The starting design is a 76-residue, largely helical minibinder, modelled against a NIPSNAP protein from Bacteroidota. Nothing here was measured: both the structures and the effects of mutations are computed predictions.

Target sequence: MKKVFLVLLLIPLLGTAQTKTVLTTNLVFAKNDKAALFEKALASHVQKYHTGDLSWRVWTIESGPNFGGYLLVEGPNTWDALDGRGDISTAHTADWNNNVMPLIEGRGEGGYYVYQPDLSTVQLTDYAAKATINHITANPGKIANVQELIKKMKKVWEAGKESVAVYMLNSSGEPGYIIVTRLKDGLKELSADYRKPLAARFDEVNGTGSFDAWLKDYADAVKVRWTELIFFNPNLSSK

Starting design: MNRGLSRAARRALARRQRARARRALVRLVREHPGSERNRIALELFDRLPMHDGDDDMALLFEAGFSREFAREVERS

The binder's second helix lies along a target helix, setting R37, I40 and L44 against the target's F211 to A219 stretch. The following loop and third helix cover a target strand around V224 to T227, while the fourth helix reaches the target loop bearing A192 and D193. Each trial mutates the incumbent, the best design so far, and is compared with it.

What does N2S+P49K do in the binder's loops? It scores below the incumbent. N2 has no stable contact, whereas P49 rests on the target's V224, and the mutant cannot be placed reliably. Losing proline's rigidity is a plausible cause, though the two mutations are not separated.

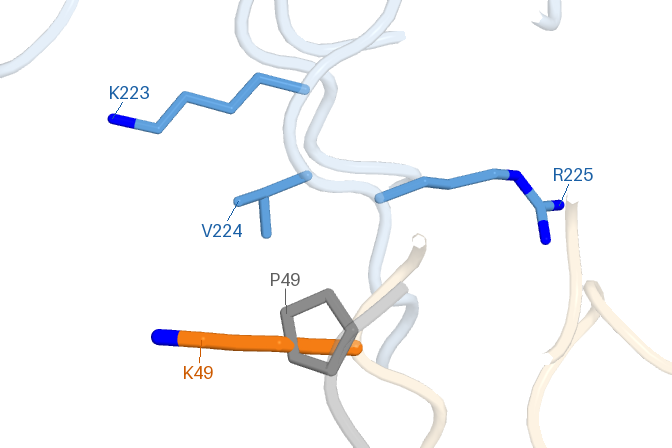
P49K beside target K223, V224 and R225, with the old side chain gray, the new one orange and target residues blue. Here and below, any dashes link polar atoms that lie close in one sampled model; a bond that most other predictions lack is treated as absent in the text.

How does L44I+D52Y fare? The predicted effect is negative. L44, in helix 2, sits against the target's Y218 and A219, and loop residue D52 hydrogen bonds to the backbone of target G64. The mutant's position is uncertain; isoleucine's different branching, tyrosine's bulk or both could be responsible.

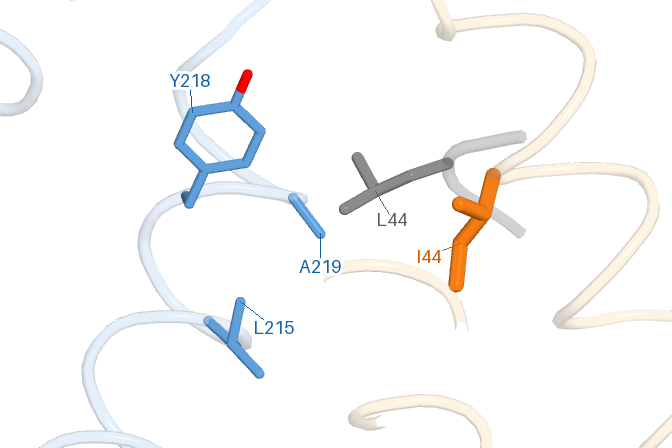
L44I with target L215, Y218 and A219.

And I40E+D55L? This variant is less likely to bind, by the model. I40 leans on the target's L215 and K216, while D55, in helix 3, forms a salt bridge with target R225 and hydrogen bonds to T227. No dependable arrangement emerges, perhaps because a greasy contact becomes charged just as a polar network loses its acid.

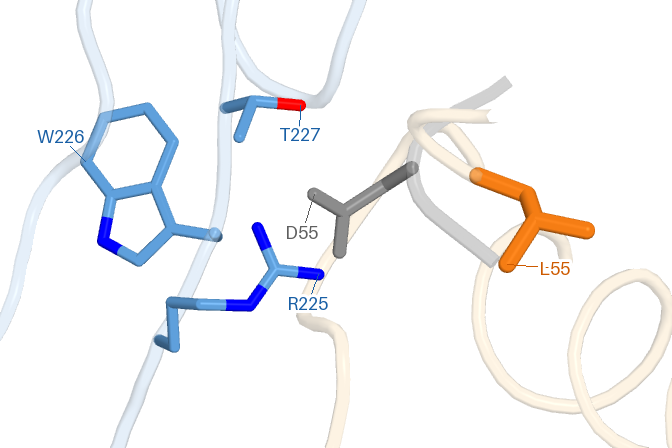
D55L with target R225, W226 and T227.

What about L59Y, in helix 3? The modelled interface deteriorates. Leucine lies against the target's R225, and with tyrosine the model cannot settle on a placement, so there are no new contacts to explain the result.

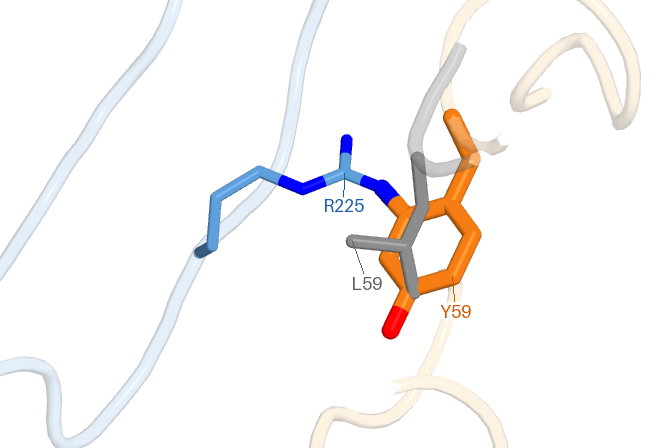
L59Y beside target R225.

What happens with D54F, in the same helix? The modelled interface improves greatly, and this becomes the incumbent. Aspartate only grazes the target's S63, but phenylalanine nestles among S63, T132, L190, T227, E228 and L229. The binder's A58 also comes to rest on target T227. The ring probably fills a partly hydrophobic hollow that a short, charged side chain leaves empty.

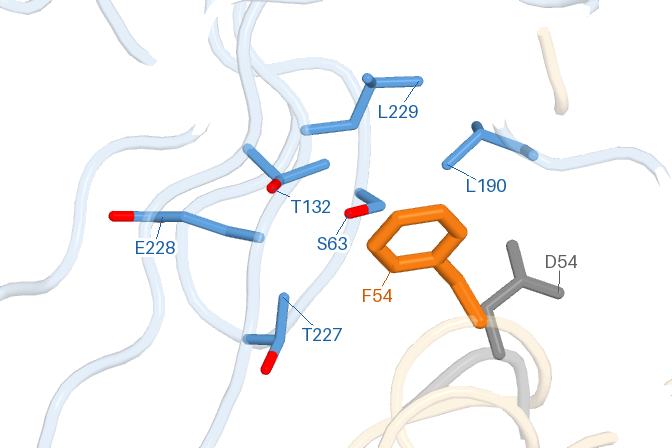
D54F with target S63, T132, L190, T227, E228 and L229.

How does helix 2 take R37M? It scores far below the incumbent. R37 lies along the target's F211 and L215 and forms a salt bridge with D212. Methionine yields no trustworthy complex, suggesting that a long nonpolar chain cannot replace arginine's combination of reach and charge.

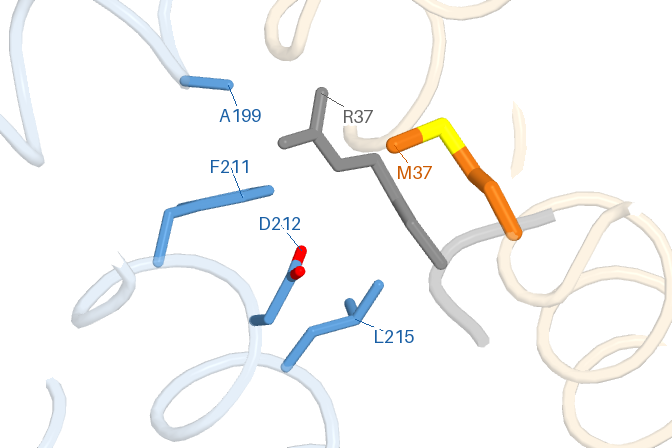
R37M with target A199, F211, D212 and L215.

What comes of M1F+R3E, at the binder's N terminus? The predicted effect is negative. Both original residues brush the target's E62 and F67, and neither replacement holds a consistent contact. A glutamate near target E62 might be repelled, but such faint contacts explain little.

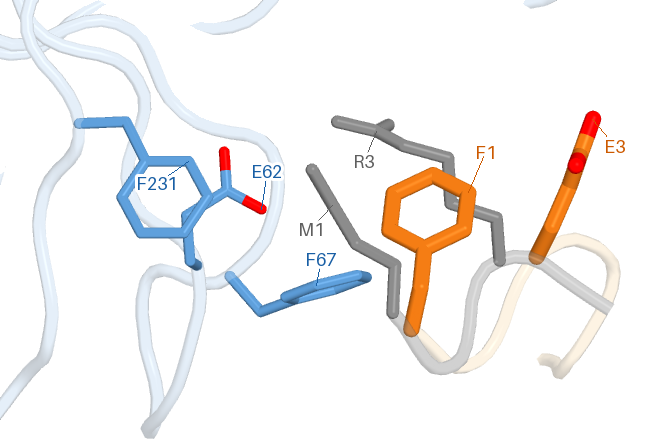
M1F+R3E with target E62, F67 and F231.

Where does L59F land? It scores above the incumbent and takes its place. Like leucine, the ring lies against the target's R225, possibly giving it a broader face. Meanwhile the binder's E62 trades a hydrogen bond to target Y218 for one to T227. Tyrosine's hydroxyl may explain the contrast with L59Y, although that trial also lacked D54F.

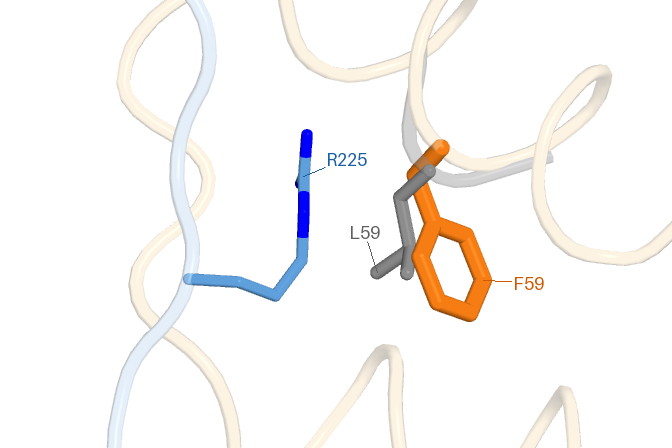
L59F beside target R225.

Does F61R, further along helix 3, change the prediction? Hardly: it scores about level, and the incumbent stays. Phenylalanine's contact with the target's A192 gives way to a hydrogen bond from arginine to the backbone of L190, and the binder's E36 gains a salt bridge with target K216. The gains and losses may simply cancel.

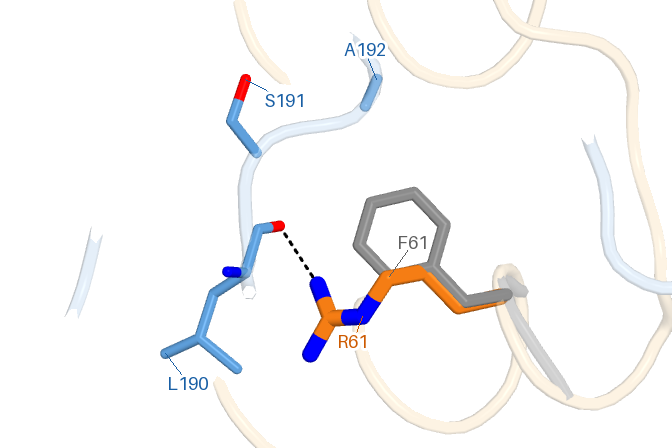
F61R with target L190, S191 and A192.

What does R37Q do? The modelled interface deteriorates sharply. Glutamine merely skims the target's A199, F211 and L215, and the salt bridge to D212 is gone. A shorter, neutral polar side chain apparently does neither of arginine's jobs well.

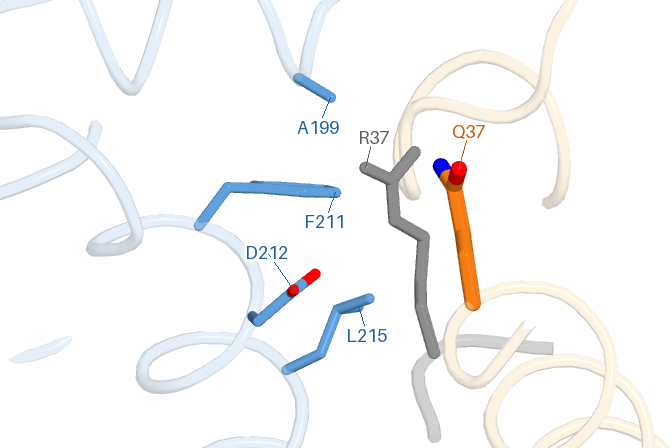
R37Q with target A199, F211, D212 and L215.

How about P49T+D52A, in the loop between helices 2 and 3? The model finds it much less likely to bind. P49 contacts the target's V224 and D52 bonds to the target backbone at G64; with both replaced, the binder has no clear placement. Each position has now featured in two unfavorable pairs, which hints that the loop's shape matters without isolating either residue.

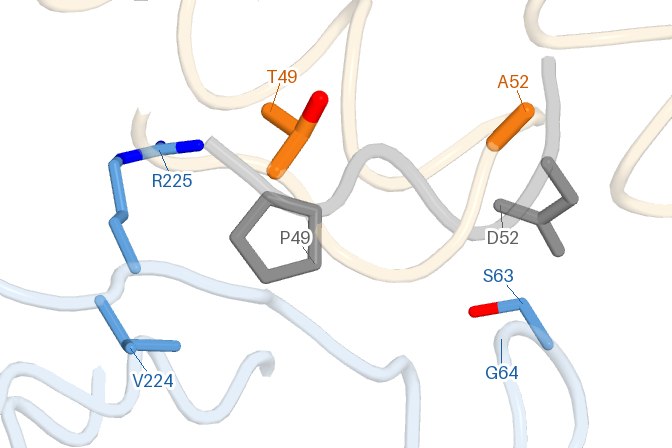
P49T+D52A with target S63, G64, V224 and R225.

What is the effect of A58S, in helix 3? The predicted effect is strongly negative. Alanine fits against the target's T227, whereas serine makes only glancing contact with R225 and T227. The binder's R37 also loses its contact with target L215. A hydroxyl may be costly to bury in such a close fit.

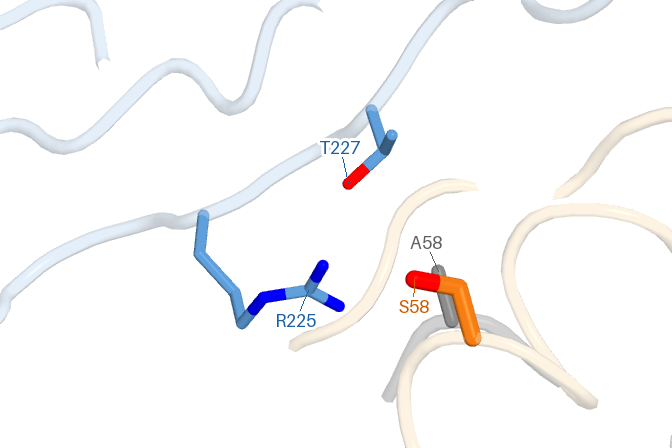
A58S with target R225 and T227.

How does H51Y+G64R compare? It scores far below the incumbent. Both are binder loop positions: H51 sits against the target's P65 and W226, and G64 lies just within reach of target P197, L198, A199 and F211. The mutant is not docked with any certainty. Either larger side chain could crowd the interface, and the turn may need glycine's flexibility.

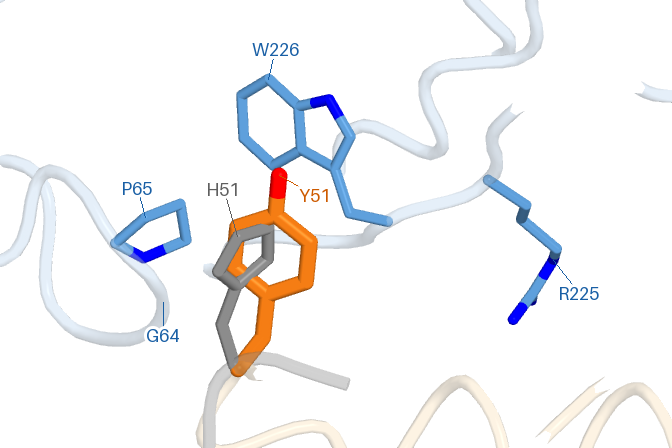
H51Y with target G64, P65, R225 and W226.

And R37V? By the model, binding becomes far less likely. Arginine's contacts with the target's F211, D212 and L215 give way to an unresolved complex. Valine, methionine and glutamine differ in shape and polarity but all lack a positive charge, which points to the salt bridge as the shared loss.

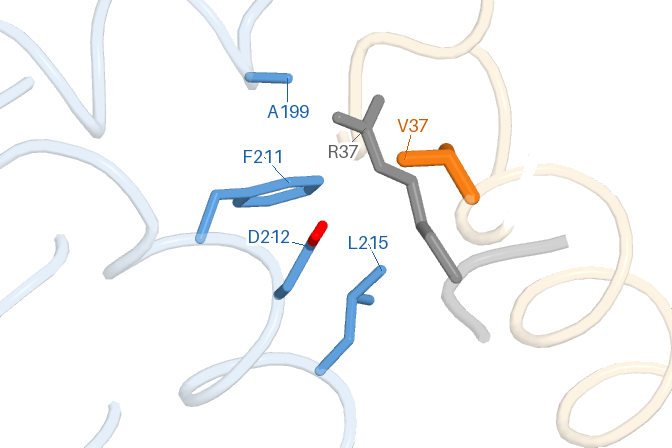
R37V with target A199, F211, D212 and L215.

What follows from L48Y+A70L? The modelled interface improves, and both mutations are kept. Loop residue L48 contacts the target's V224 and R225; tyrosine keeps these, extends to Y218, V222 and K223, and hydrogen bonds to the V222 backbone, a bond the binder's R47 gives up. In helix 4, L70 settles on target A192, which alanine scarcely reached. The binder's F61 also gains contact with target S191, and its R67 bonds to the A192 backbone. Fuller packing at either site could account for the gain.

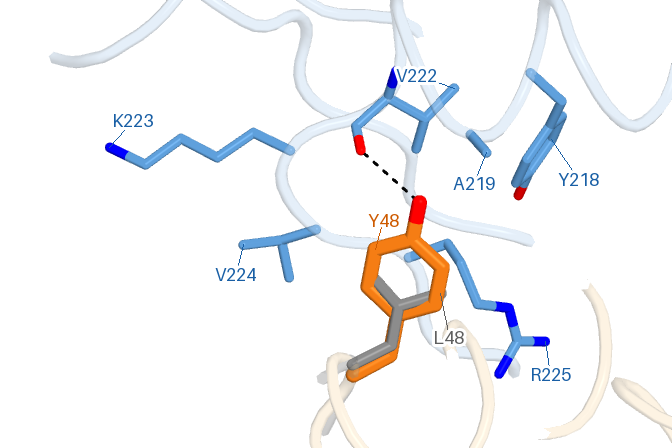
L48Y with target Y218, A219 and V222 to R225.

The best design of the series carries L48Y+D54F+L59F+A70L and, by the model, is far more likely to bind than the start.

Final design: MNRGLSRAARRALARRQRARARRALVRLVREHPGSERNRIALELFDRYPMHDGFDDMAFLFEAGFSREFLREVERS

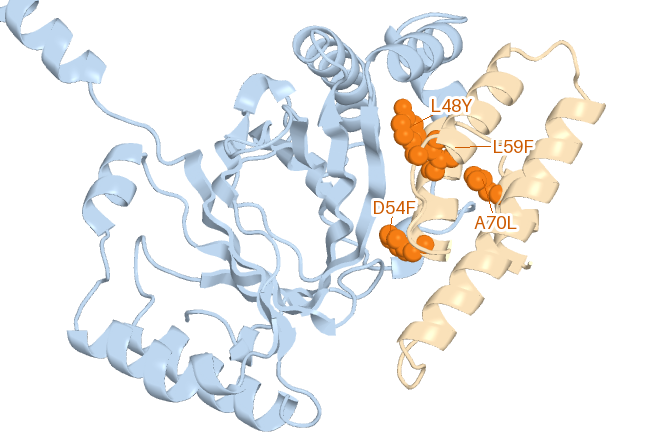
The final complex, with the target pale blue, the binder pale orange and side chains that differ from the start as orange spheres.

Against this target, the predictions favor a binder that closely covers the strand from K223 to L229. The clearest evidence comes from single mutations in binder helix 3: phenylalanine at 54 to fill the space by target L190 and L229, alanine at 58 against T227, and phenylalanine at 59 against R225. In helix 2, they favor arginine at 37, pairing with target D212 while lying along F211 and L215.

Binder Y48 and L70 are favored as a pair. The case for keeping hydrophobic I40 and L44, the loop's P49, H51 and D52, acidic D55 and the binder's small G64 is less direct, since each was changed only alongside another residue. Position 61 accepts phenylalanine or arginine about equally. The predictions argue against neutral replacements at 37, serine at 58 and, at least in the starting background, tyrosine at 59.